Designing a minibinder against coatomer subunit epsilon

Target, coatomer subunit epsilon: MFLYRAYIAQRKYGVVLDDINPGAAPELQAVRMLAKYLSSEDQRYATIAEMEKKMAKSVDINNRTFLLMAASMYLYEQNTDSALRTLHQGECLECMAMSIQIFLKLDRLDLARKELKKMHEQDEDATLTQLSTAWVNLAMGGDKLQDAYYIFQEMADK

Starting binder: MSIIEELKKKALSIAKKVLELLEEILKLKKKNKDGDKKVKKEIAKLIEEAREFMEEFFNLYILLV

Predicted structure:
Amino acid sequence: MFLYRAYIAQRKYGVVLDDINPGAAPELQAVRMLAKYLSSEDQRYATIAEMEKKMAKSVDINNRTFLLMAASMYLYEQNTDSALRTLHQGECLECMAMSIQIFLKLDRLDLARKELKKMHEQDEDATLTQLSTAWVNLAMGGDKLQDAYYIFQEMADK
Amino acid sequence: MSIIEELKKKALSIAKKVLELLEEILKLKKKNKDGDKKVKKEIAKLIEEAREFMEEFFNLYILLV
């Protein structure tokens, strides 16, 4: 699974589309869906429609990969409301962290701090919780800048 | 796993850039206890640059976890 997400990060969408067949596991299907969306502007509307159809069929909210890929497509469309609604269905740290990114871009530090509290309650020691804490601390500024520095120093040492 | 290793190296490089920016910000803040407007403006510029690199780091990190 991480191999195909890495290919998307390097814009190698054709590898993803060629290697993942339509009968693959649901998580791989979600990654393929994002690759299809990113590979061609001509297919983007159709791919969004396909994604929305799957979501309307009460998609398993435990498929965090689908939620993350769907939210990514909405963000590329600049539809932050739909991205946030999609991410809200998940209870995973990845969904919460992506929501924080969106809240900070909207200059809603209040909502970002609220979501960060949920991450701390779920897993205070997780790398993603610490990264999100550093991000919010940077946005808060002032005395929190030192705290952000220490968090990044620890992550860079790993 | 060459491609995954390349992305990990990129993420580490970005993290080091964020650390360098934060170190400079903290040095300027320590020297500017009296709040010189020009120094405060430079600090704000560096903070915005650090935020941009942190966003890039997050986007890469989420793909690797």

Nothing here comes from measurement: every structure and outcome is a computed prediction.

1. What does Phe58→Met do in the binder's second helix? The design ranks better and becomes the working design. Phenylalanine lies against target Ala97, Met98, Gln101, Leu131 and Trp135, whereas methionine keeps only Leu131 and Trp135. A flexible hydrophobic chain may fit here more comfortably than a rigid ring, even though it touches less.

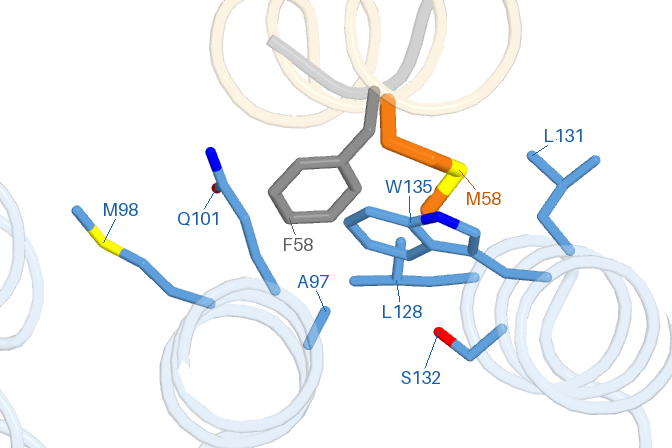
Phe58→Met near target Leu131 and Trp135, with the old side chain gray, the new one orange and target residues blue. The close-ups each come from a single predicted structure, whose polar contacts are dashed; the text counts only contacts that most of the models share.

2. How does Ile3→Pro + Phe57→Tyr fare? Predicted affinity increases, and both replacements are kept. At the start of the first helix, proline retains target Tyr7 but trades Ala6 and Gln10 for Leu3, while binder Glu6 gains a hydrogen bond to target Gln10. In the second helix, tyrosine keeps target Leu131 and adds Phe152. Either replacement could account for the gain.

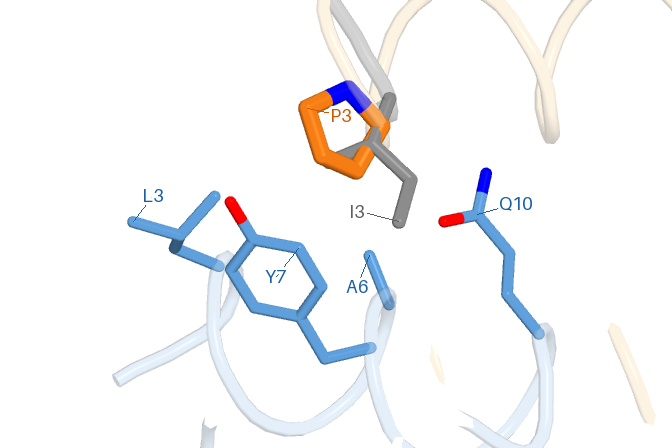
Ile3→Pro beside target Leu3, Ala6, Tyr7 and Gln10.

3. What follows from shortening an acidic side chain with Glu55→Asp? The modelled interaction gets stronger, so Asp55 joins the working design. Glutamate forms a salt bridge with target Lys105, hydrogen-bonds to Gln101 and rests against Trp135; aspartate only grazes the last two. Binder Met54 gains contact with target Ala134, but the contacts do not readily explain the improvement.

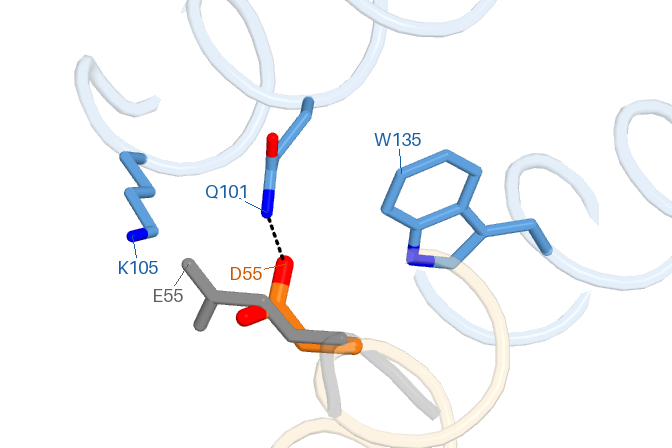
Glu55→Asp with target Gln101, Lys105 and Trp135.

4. Does Lys29→Gln, in the first helix, make a difference? The design ranks about the same, and lysine stays. Lysine leans on target Leu145, while the neutral glutamine merely brushes Gly142 and Leu145. Neither the charge nor that contact seems to contribute much.

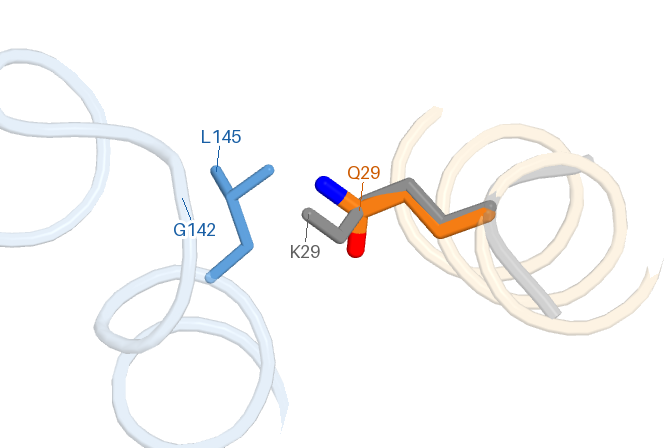
Lys29→Gln near target Gly142 and Leu145.

5. What happens with Arg51→Ser in the second helix? Predicted affinity decreases, and arginine is retained. Its long side chain lies along target Leu138 and Ala139, whereas serine hydrogen-bonds to Trp135 instead. Binder Met54 also loses target Ala134 and Leu138, suggesting that the new bond cannot repay the lost packing.

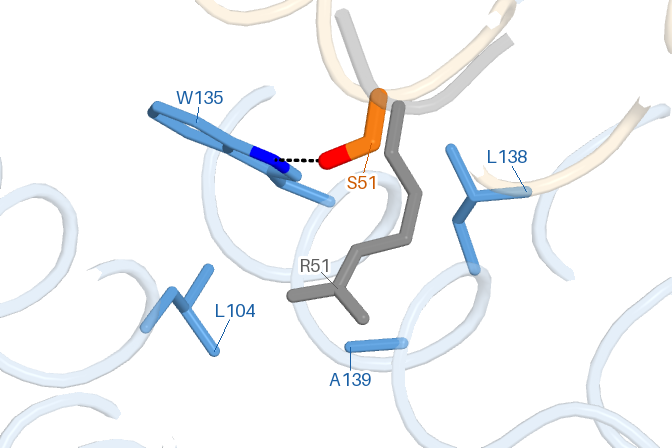
Arg51→Ser with target Trp135, Leu138 and Ala139.

6. How does the interface respond to Ile47→Phe? The design ranks far worse and is dropped. From the second helix, isoleucine touches target Leu145; phenylalanine also reaches Leu138 and Gly141, while binder Arg51 loses target Ala139. The ring may be too bulky for this spot, disturbing its neighbours even as it adds contacts.

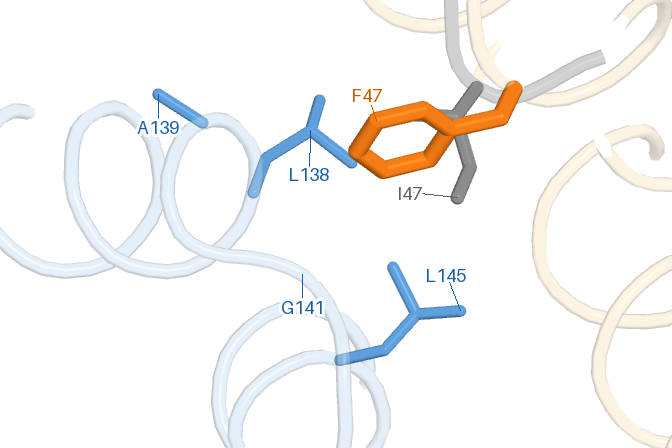
Ile47→Phe among target Leu138, Ala139, Gly141 and Leu145.

7. What is the effect of Met54→Val? The binder is predicted to bind more weakly, so methionine remains. It extends from the second helix into a hydrophobic patch of target Ala134, Trp135, Leu138 and Phe152. Valine keeps all but Ala134. Its short, branched side chain probably fills the space less well, and valine is generally less suited to a helix.

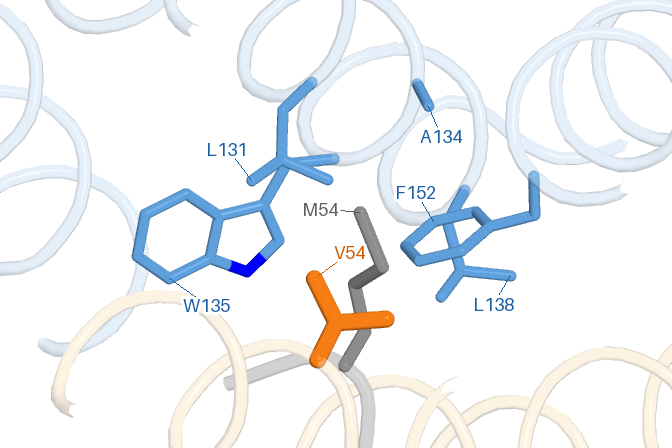
Met54→Val against target Ala134, Trp135, Leu138 and Phe152.

8. Where does Leu26→Met, in the first helix, leave the design? It ranks worse and is set aside. Both side chains meet target Leu145, Gln146 and Tyr149. Elsewhere, binder Lys29 loses target Leu145, and binder Arg51 gains hydrogen bonds to the target backbone. The contacts give no clear cause, though holding a more flexible chain still may carry a cost.

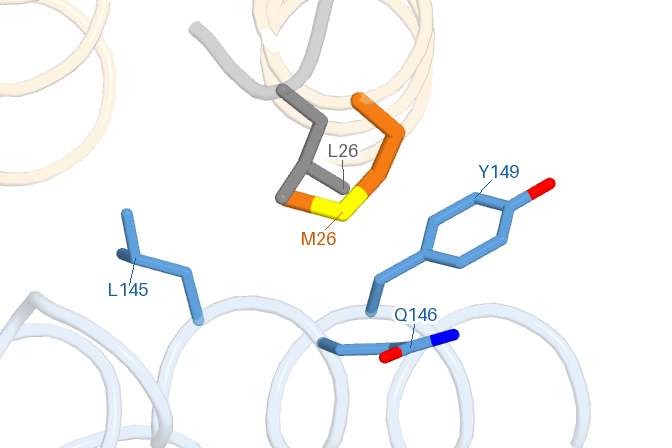
Leu26→Met beside target Leu145, Gln146 and Tyr149.

9. What comes of Leu26→Phe + Met54→Val? The modelled interaction gets weaker, and the pair is not adopted. Phenylalanine keeps leucine's target partners, Leu145, Gln146 and Tyr149, while valine again loses target Ala134. Valine was unfavorable alone and may be responsible, but this design does not isolate the ring's effect.

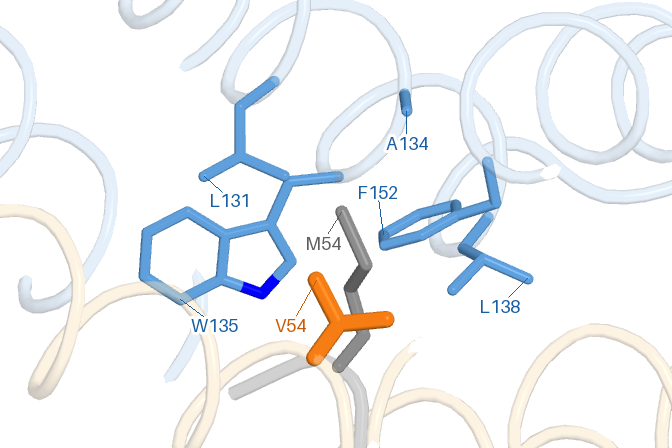
Met54→Val with target Leu131, Ala134, Trp135, Leu138 and Phe152.

10. What does reversing a charge with Glu23→Lys do? Predicted affinity decreases, leaving the working design unchanged. Glutamate, on the first helix, both touches target Tyr149 and hydrogen-bonds to it; lysine keeps the contact without the bond. A carboxylate is a good acceptor for a tyrosine hydroxyl, which plausibly explains the preference.

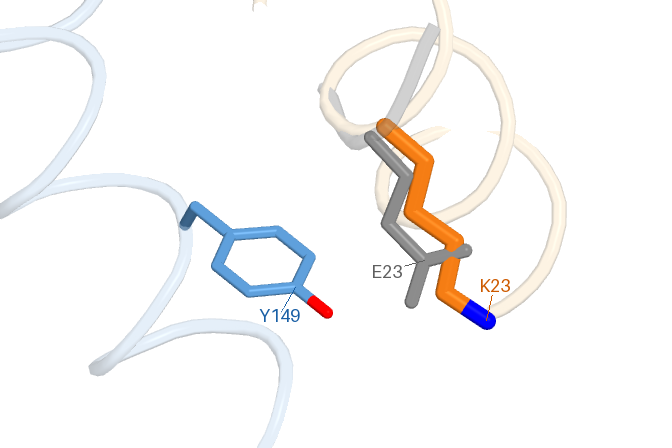
Glu23→Lys next to target Tyr149.

11. How does the aromatic replacement Arg51→Tyr perform? The design is predicted to bind much more weakly and is discarded. Tyrosine keeps target Leu138 and reaches Leu104 and Trp135, but gives up Ala139, and binder Met54 loses target Ala134. A rigid, neutral ring seems a poor substitute for arginine's long, charged chain.

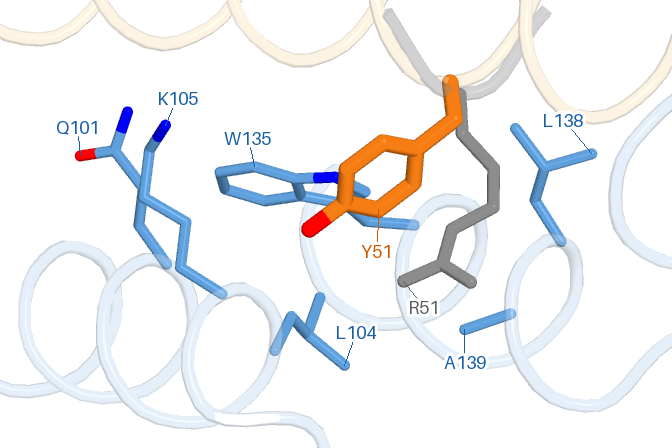
Arg51→Tyr among target Leu104, Trp135, Leu138 and Ala139.

12. What does Leu26→Phe do alone? The binder is predicted to bind more tightly, and Phe26 enters the working design. The ring meets the same target Leu145, Gln146 and Tyr149, perhaps covering them better than leucine or methionine can. Farther away, binder Leu12 gains target Asp157 and binder Tyr57 gains target Ala156. This points to valine as the liability in design 9.

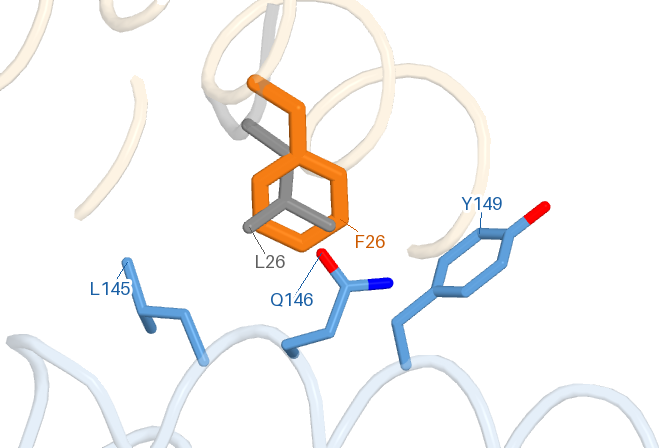
Leu26→Phe against target Leu145, Gln146 and Tyr149.

13. What happens when Arg51→Lys swaps one positive side chain for another? Predicted affinity decreases sharply, so arginine stays. Lysine still touches target Leu138 and Ala139, so those contacts do not explain the drop. Nearby, binder Met54 loses target Ala134, and binder Asp55 moves its hydrogen bond from target Trp135 to Gln101. Charge alone is apparently insufficient; arginine's shape may help seat the helix.

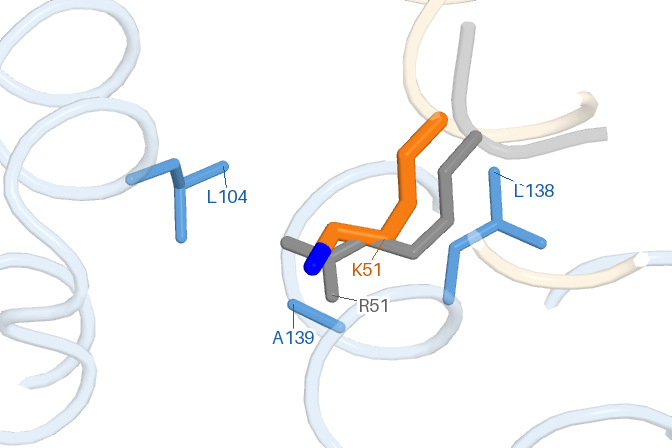
Arg51→Lys near target Leu104, Leu138 and Ala139.

14. How does Leu63→Ile, near the end of the second helix, compare? It ranks worse, and leucine is kept. Leucine touches target Ala9 and makes a backbone hydrogen bond to target Arg5; isoleucine loses both and simply rests against Arg5. Branching closer to the backbone may shift this end of the helix.

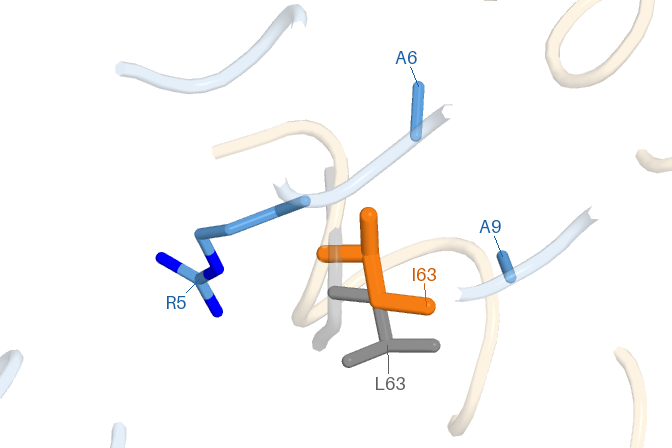
Leu63→Ile with target Arg5, Ala6 and Ala9.

15. What results from Arg51→Val + Leu64→Ile? The modelled interaction gets much weaker, and neither replacement is carried forward. Valine holds target Leu138 but loses Ala139, and binder Met54 again parts from target Ala134. Binder position 64 touches target Ala6 with either side chain. Earlier designs make the loss of arginine the likelier cause, though isoleucine could contribute.

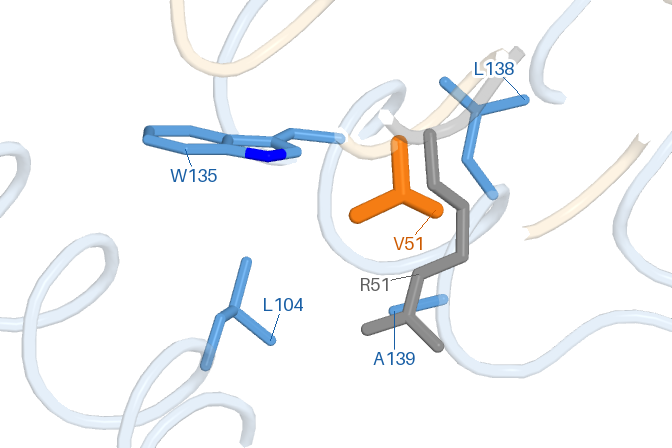
Arg51→Val beside target Trp135, Leu138 and Ala139.

16. How does Pro3→Ile + Arg51→Ser turn out? The design ranks far worse, so the working design stands. Isoleucine regains target Ala6 and Gln10 at the expense of Leu3, and binder Glu6 loses its hydrogen bond to target Gln10. Serine gives up arginine's hold on target Leu138 and Ala139, only skimming Trp135 and Leu138. Serine was already unfavorable alone, but the shares of this larger loss cannot be separated.

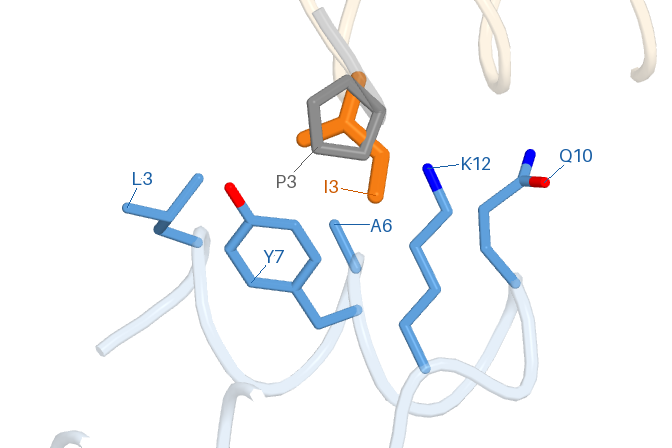
Pro3→Ile near target Leu3, Ala6, Tyr7 and Gln10.

The best overall is design 12, which carries Ile3→Pro + Leu26→Phe + Glu55→Asp + Phe57→Tyr + Phe58→Met. It ranks far better than the start, and its interface is predicted with confidence.

Final binder: MSPIEELKKKALSIAKKVLELLEEIFKLKKKNKDGDKKVKKEIAKLIEEAREFMDEYMNLYILLV

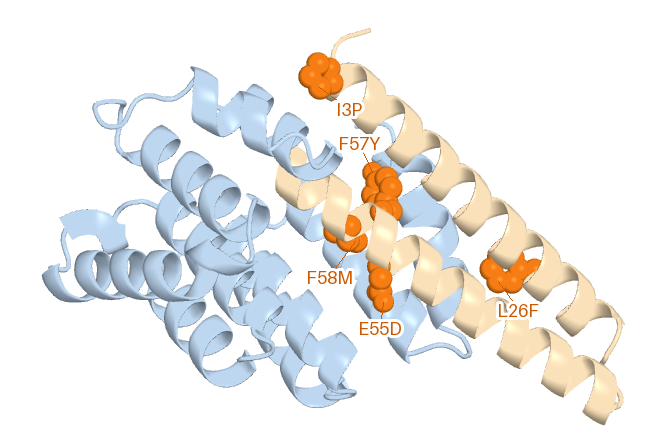
The final complex, with the target pale blue, the binder pale orange and side chains that differ from the start as orange spheres.

What does this target want from a binder? The predictions favor well-fitted, largely hydrophobic cover of target Leu131, Trp135, Leu138, Leu145, Tyr149 and Phe152. On the binder's second helix, that means arginine at 51, flexible methionines at 54 and 58, moderately sized isoleucine at 47 and the shorter acid at 55. On the first helix, they favor an aromatic ring at 26 and a hydrogen-bond acceptor at 23, both facing target Tyr149, while binder position 29 accepts lysine or glutamine. Binder Leu63 suits the target's N-terminal helix, and binder Pro3 and Tyr57 are supported as a pair.

The predictions weigh most against replacing binder Arg51, even with lysine, and against phenylalanine at 47. They also disfavor valine at 54, isoleucine at 63, methionine at 26 and lysine at 23.